Nanobody edits at the surface of an Aureispira tetratricopeptide repeat protein

Target, a tetratricopeptide repeat protein from Aureispira: MNMKDDYPGDEVFDRIEELCDRGDAYMDEGKYRPALKRFWKAFDLLPAPKTQYPAGTWLLVCIGDINFQVQNYKGGVENLNKAKAFPEGAGNPFLHFRLAQCYFELDEKEAARTEFEQAFKVDGAAIFDDEDPKYWAFFQQKQ

Starting binder, a 113-residue nanobody: DVQLQASGGGSVQAGGSLRLSCVASQNTSGLFTLGWYRQVPGSQRERVALIFSSITVSAGSVEGRFTISRDNAKNSIYLQMNNLKPEDSAVYYCRARDVRSYWGQGTQVTVSS

Folding the sequences together gives this model.
Amino acid sequence: MNMKDDYPGDEVFDRIEELCDRGDAYMDEGKYRPALKRFWKAFDLLPAPKTQYPAGTWLLVCIGDINFQVQNYKGGVENLNKAKAFPEGAGNPFLHFRLAQCYFELDEKEAARTEFEQAFKVDGAAIFDDEDPKYWAFFQQKQ
Amino acid sequence: DVQLQASGGGSVQAGGSLRLSCVASQNTSGLFTLGWYRQVPGSQRERVALIFSSITVSAGSVEGRFTISRDNAKNSIYLQMNNLKPEDSAVYYCRARDVRSYWGQGTQVTVSS
Repeated sequence: MNMKDDYPGDEVFDRIEELCDRGDAYMDEGKYRPALKRFWKAFDLLPAPKTQYPAGTWLLVCIGDINFQVQNYKGGVENLNKAKAFPEGAGNPFLHFRLAQCYFELDEKEAARTEFEQAFKVDGAAIFDDEDPKYWAFFQQKQ
Repeated sequence: DVQLQASGGGSVQAGGSLRLSCVASQNTSGLFTLGWYRQVPGSQRERVALIFSSITVSAGSVEGRFTISRDNAKNSIYLQMNNLKPEDSAVYYCRARDVRSYWGQGTQVTVSS
């Protein structure tokens, strides 16, 4: 596999980083809709097929995180599952953790437990730190 | 939040070598990108080298001379800089990204002719 094909080039990557920096600034201000627009614009800059780029992975995870933050849990499920098909998306502990939270909030408890287990395998209990304690309590229950 | 602490800068003669280190405050396995950037006063900050996924990339100006690496056991990334040139003089910053971006404090590299 030619790993160089997984890089969109300096010009495109510079623009992606600039958009993400602006998105981060909006997130710091609690302005989720403008942040989301910046991350989607950055994703749209990736050449086709977008699925060969690791930058697509982290952009979709950023979008899924914002979806979670604004309680658009269905959007989060859609985008975080999409990210699994991008390089190193499947197995990323943060991806699985946010996906689990989205499933949990949708009352999809079996799917949530599966995704929490994937995140736990990589990062252990620490990934539950600084999160609502209900997720850790749920994860510790036997089913 | 990830805190990054960069070190290893200094003064060296052209042709010399330096190794920069950046220690993260927590496990780096969940981070999407890890990289080194540099800035000369009055200029835009430029990316020098980046690790993301299983690949590394380097700016053309440093290709073959600089090598980025990581040691997950130490939550650290490194920049090995060989055959240094005066134009490599800059403040060097490490950066990490998960859904947010984190910057280390700069470390000065000065290459004299």

The site was mostly helical. It combined an acidic stretch of the target (D10, D14, E17, D21, D24) with aromatic and nonpolar surface (Y7, F13, P54, W58, V61, F94). The starting binder met it with all three CDR loops and with framework residues Y37 and R47. Numbering runs sequentially along each chain and follows no antibody scheme. All structures and binding effects were computed, so they are plausible estimates and not measurements. Each design was compared with its parent, the best design up to that point.

Design 1. F32I and R100V changed a CDR1 ring that lay against target W58, V61 and N92, and a CDR3 arginine that formed a salt bridge with target D28. Binding was expected to be much weaker than the parent's. The pose shifted, I32 met target V61 and F94, and V100 only grazed D28. Binder R47 also lost target Y7 and D10, although new contacts formed elsewhere. Losing the ring, the charge or both may have been responsible.

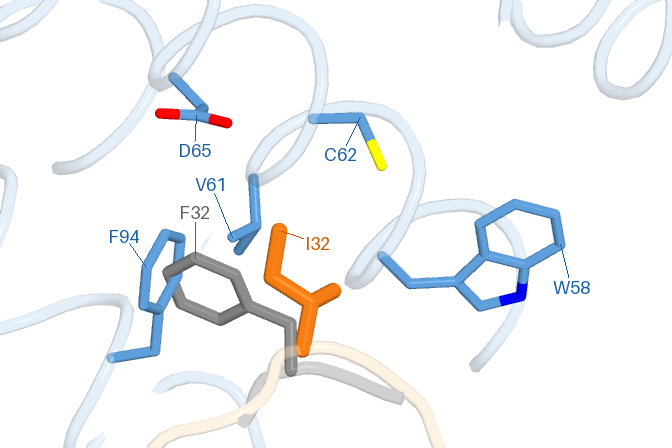
F32I near target W58, V61 and F94, with the parent overlaid on the new pose (old side chain gray, new orange, target residues blue). In every panel, a dashed line is a polar contact in that particular model; the text goes by what most predictions agree on, which may be fewer bonds.

Design 2. S53N was combined with R100H. In CDR2, S53 had touched target P54 and hydrogen-bonded to E88, while R100 had paired with target D28. The predicted effect on affinity was strongly detrimental. N53 kept only marginal contact with E88, and H100 with target D65. Histidine is shorter than arginine and mostly uncharged, making it a poor partner for D28, but the costs of the two edits could not be separated.

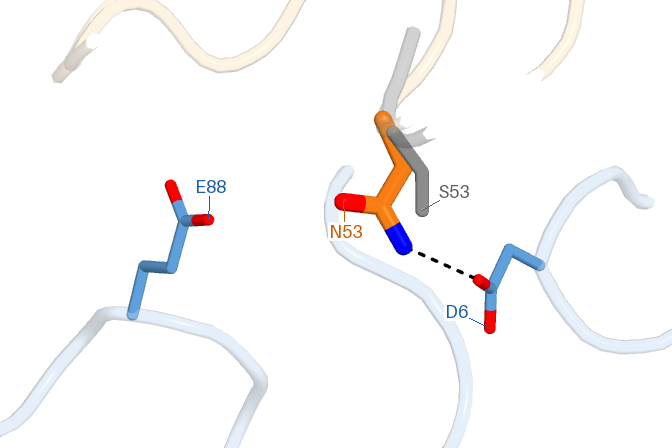
S53N near target D6 and E88, with the parent overlaid on the new pose.

Design 3. V99L lengthened a CDR3 side chain seated among target V61, C62, D65 and F94. The binder's modelled grip loosened. Leucine reached the same residues, so the contacts did not explain the loss. The larger side chain may have fitted less comfortably in this parent.

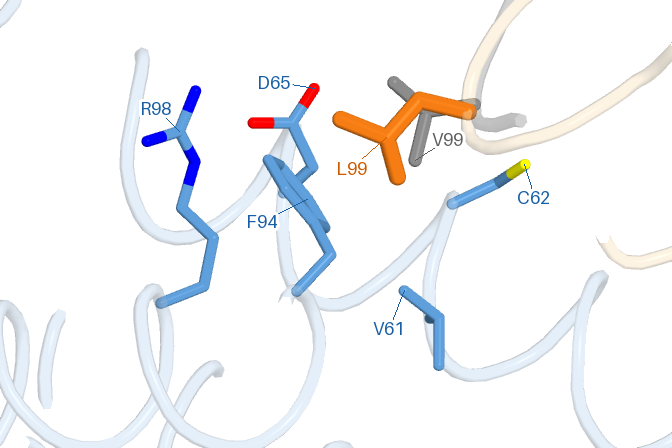
V99L among target V61, C62, D65 and F94.

Design 4. F32L alone replaced the ring that touched target W58, V61 and N92. The variant showed poorer predicted binding. L32 retained only W58, and binder V99 also lost target V61. Leucine is still hydrophobic, which suggests that this patch needed the breadth or flat shape of phenylalanine.

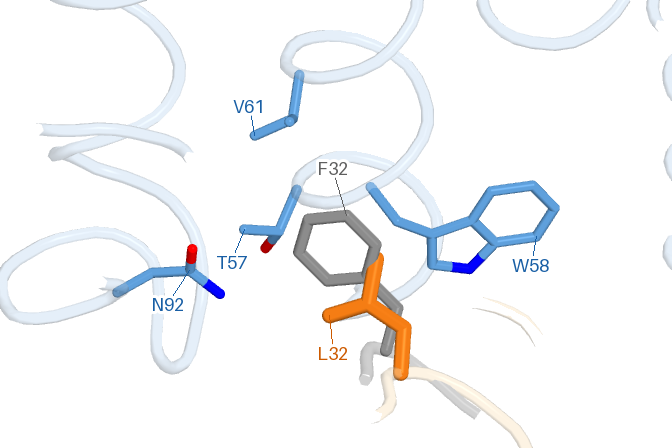
F32L beside target T57, W58, V61 and N92.

Design 5. S54K changed a CDR2 serine that skimmed target M3 and E88, and R100V replaced the partner of target D28. Predicted affinity was greatly reduced. K54 scarcely reached E88, and V100 had no stable contact. Binder R47 lost target Y7 and D10, while binder F52 and S101 gained contacts. Removal of R100 was a plausible cause, being shared with designs 1 and 2, but it was not isolated.

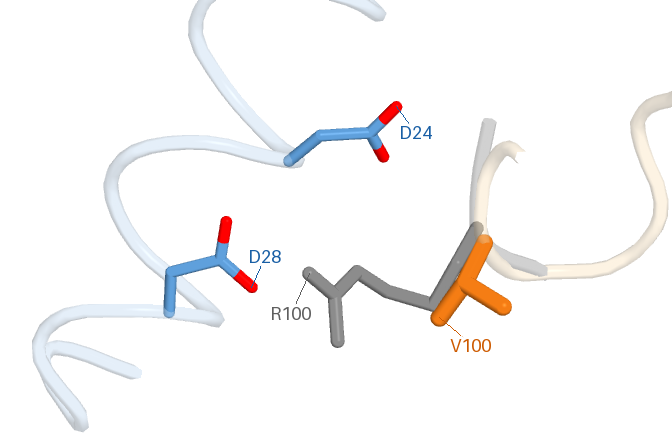
R100V near target D24 and D28.

Design 6. T33V in CDR1 and L50M in CDR2 altered residues that rested on target W58 and F13, respectively. Binding was expected to be on par with the parent's, and the edits were not retained. V33 stayed on W58, M50 spanned target Y7 and F13, and binder F52 also reached F13. These similarly sized replacements appeared to be tolerated, though the added contacts brought no clear benefit.

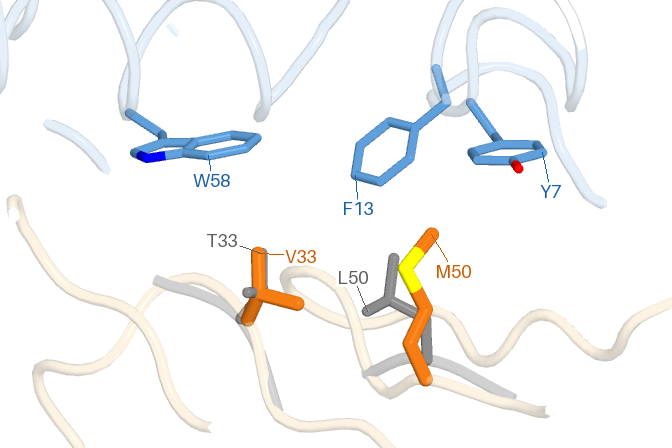
L50M and T33V with target Y7, F13 and W58.

Design 7. R95Q neutralized a CDR3 arginine that formed salt bridges with target E17 and D21. The computed effect on affinity was detrimental. Q95 made no lasting contact, and new packing of binder F52 against target F13 and A55 did not compensate. The acidic stretch probably required a long, positive side chain here.

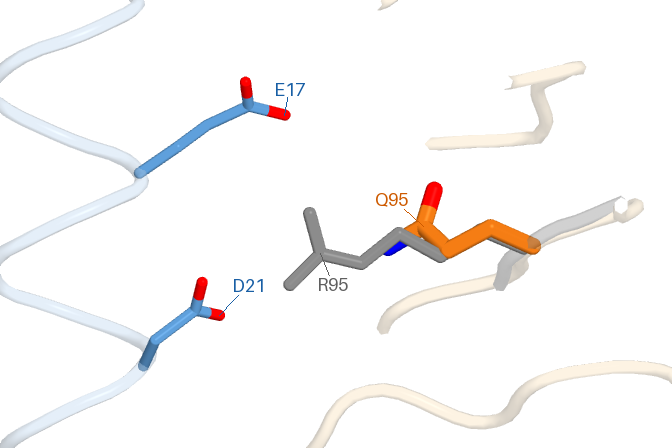
R95Q opposite target E17 and D21.

Design 8. G30D and T33F altered CDR1, where G30 had brushed target N92 and P93 and T33 had touched target W58. The predicted grip tightened, and this design became the parent. F33 kept the W58 contact, while D30 sat near the like-charged target D123. A larger aromatic surface may have outweighed that repulsion, or replacing glycine may have steadied the loop. Neither edit was tested alone.

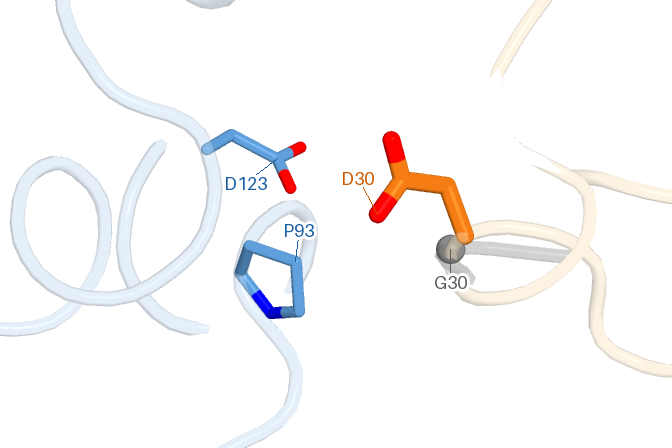
G30D near target P93 and D123.

Design 9. S53D replaced the serine that touched target P54 and hydrogen-bonded to E88. The variant showed essentially unchanged predicted binding and was not carried forward. D53 lost both interactions and lay against E88 despite their shared negative charge. The serine's hydrogen bond therefore seemed to contribute little.

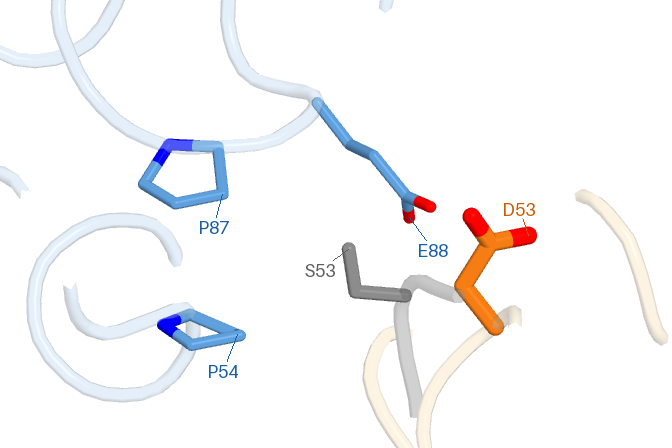
S53D beside target P54, P87 and E88.

Design 10. F52I changed a CDR2 ring lying on target Y7 and P54, and D98G removed a CDR3 side chain that hardly reached target C62. Predicted affinity improved, and both edits entered the parent. I52 sat on target P54 and A55, binder L50 picked up Y7, and G98 only skirted target W58 and C62. Binder F32 lost target N92, and V99 lost target V61 and C62. The gain may have come from a better fit at position 52, from less negative charge facing an acidic target, or from both.

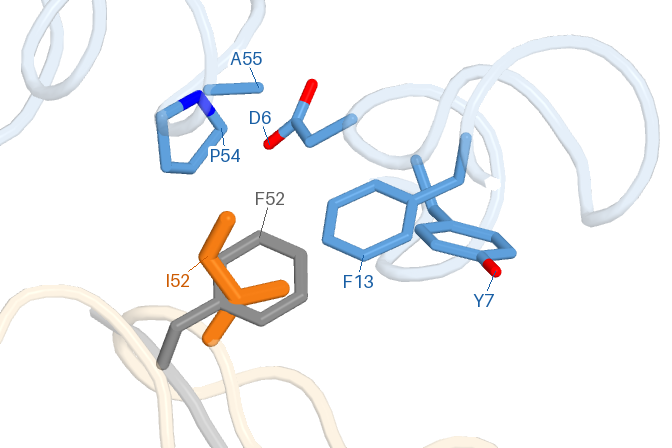
F52I with target Y7, F13, P54 and A55.

Design 11. D30R reversed the charge near target D123, and F33M replaced a ring that now touched target F13, E17 and W58. Expected binding was about equal to that of the parent, which was kept. R30 formed a salt bridge with D123 and lay against target F94 and I127, while binder N27 and S29 hydrogen-bonded to D123. However, M33 made only slight contacts, and binder L50 lost target Y7. Gains around position 30 may have been offset by lost packing at 33.

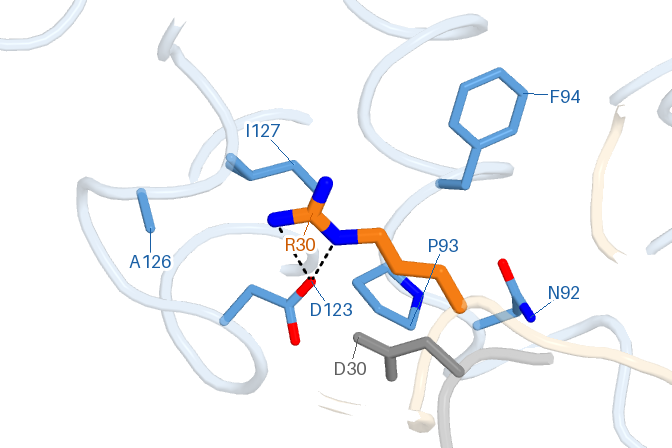
D30R with target P93, F94, D123 and I127.

Design 12. S53A removed the hydroxyl from the serine that bonded to target E88 and touched P54. No appreciable effect on affinity was predicted, and serine was retained. A53 rested against both residues without a hydrogen bond, again suggesting that the bond was dispensable.

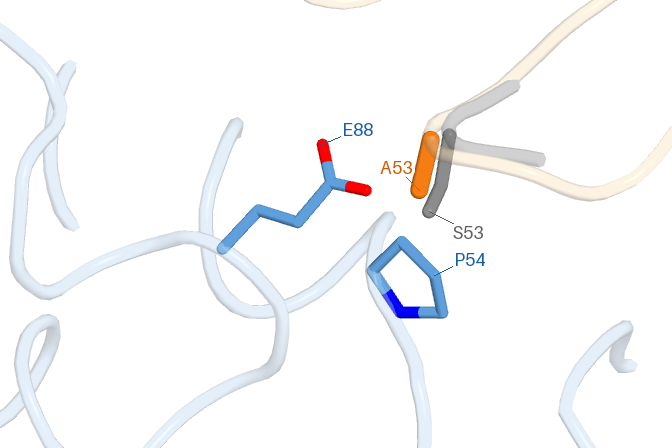
S53A beside target P54 and E88.

Design 13. F32K and R95H replaced the ring on target W58 and V61 and the arginine paired with target E17 and D21. The modelled grip loosened sharply. K32 only grazed target W58, E88 and N92, and H95 scarcely met E17. Packing around binder F33 and I52 also rearranged. Lysine suits a nonpolar patch poorly and histidine lacks arginine's reach, so both edits probably contributed, consistent with designs 4 and 7.

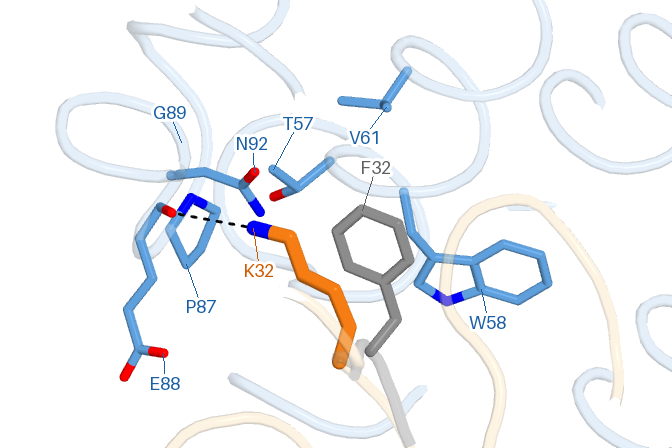
F32K near target W58, V61, E88 and N92.

Design 14. F33L changed the ring touching target F13, E17 and W58, and G98W added bulk where glycine had skimmed target W58 and C62. The variant showed poorer computed binding. L33 kept only F13, and binder W98 reached target F94. Binder F32 regained target N92, but L50 lost target Y7 and I52 lost target A55. Reduced packing at 33 or a disturbed CDR3 could each account for the result.

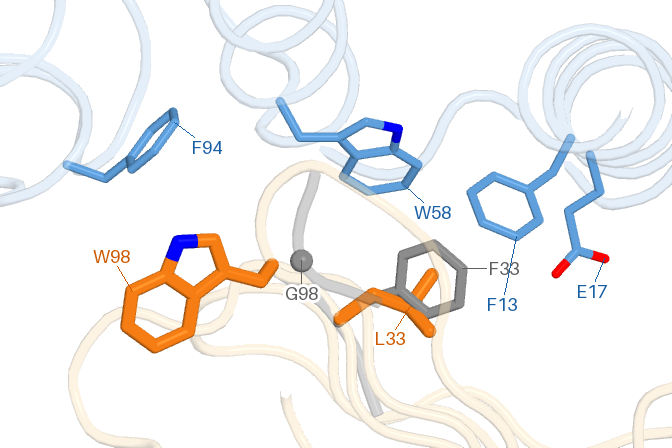
F33L and G98W with target F13, E17, W58 and F94.

Design 15. V57T altered a CDR2 valine on target Y7, and V99L a CDR3 valine that now touched target D65 and F94. Predicted affinity was about unchanged, and the parent stood. Both new residues kept those partners, and binder F32 gained target N92 and F94. The contrast with design 3 suggested that the cost of leucine depended on the surrounding loop or on the accompanying edit.

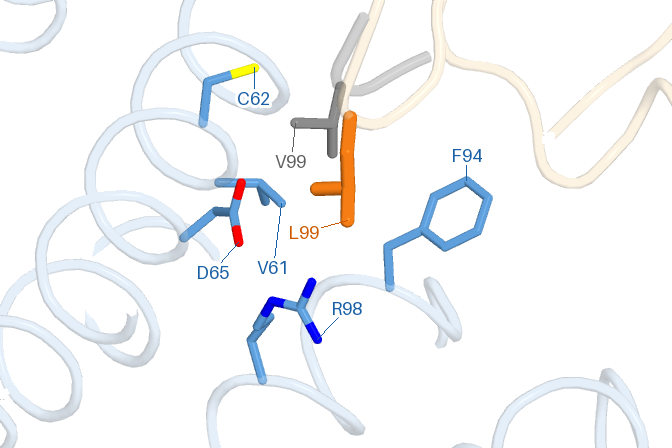
V99L near target V61, C62, D65 and F94.

Design 16. R97Q neutralized a CDR3 arginine that formed a salt bridge with target D24 and lay against W58. Binding was expected to be stronger than the parent's, and the edit was kept. Q97 lost the salt bridge but stayed on W58. The backbone of binder D30 gained a hydrogen bond to target N92, F32 reached target T57, and V99 regained target V61. The shorter side chain may have let CDR1 and CDR3 settle more closely.

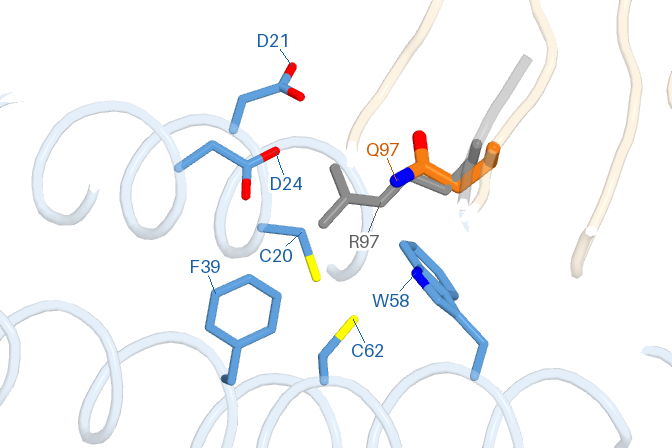
R97Q with target D21, D24, W58 and C62.

Design 16 was the best overall, carrying G30D, T33F, F52I, R97Q and D98G. It was predicted to bind far better than the starting nanobody, and its interface was modelled with confidence.

Final sequence: DVQLQASGGGSVQAGGSLRLSCVASQNTSDLFFLGWYRQVPGSQRERVALIISSITVSAGSVEGRFTISRDNAKNSIYLQMNNLKPEDSAVYYCRAQGVRSYWGQGTQVTVSS

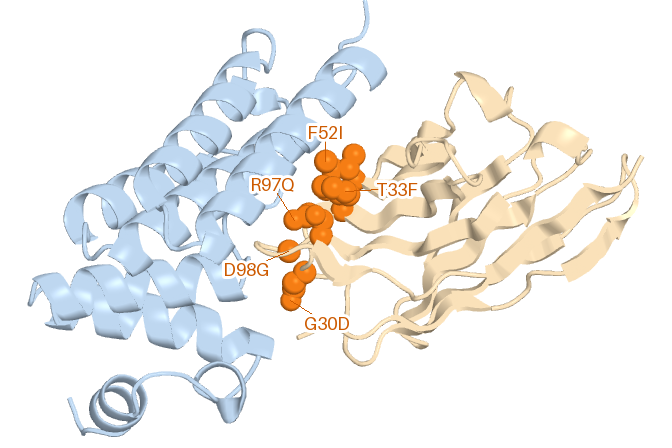
The final complex, with the target pale blue, the binder pale orange and side chains that differ from the start shown as orange spheres.

The predictions favored a binder that placed arginines against the target's acidic stretch and aromatic rings around target W58. The clearest support was for binder R95, opposite target E17 and D21, and binder F32, on target W58 and V61. Framework R47 paired with target D10, D14 and E17, and Y37 hydrogen-bonded to E17, although neither was edited. Keeping binder R100 also appeared prudent, but it was only changed alongside other residues and was not among the final contacts.

Around this core, the favored binder had phenylalanine at 33 against target F13 and W58, isoleucine at 52 against target P54 and A55, and glycine at 98, each introduced in a paired edit. Valine at 99 suited target V61, C62 and F94. Neutral glutamine was preferred to arginine at 97, so a salt bridge was not always the best use of a position. Binder positions 30, 50, 53 and 57 accepted some variation. The predictions argued against aliphatic or charged replacements at 32, shorter neutral residues at 95, and leucine at 33 combined with tryptophan at 98.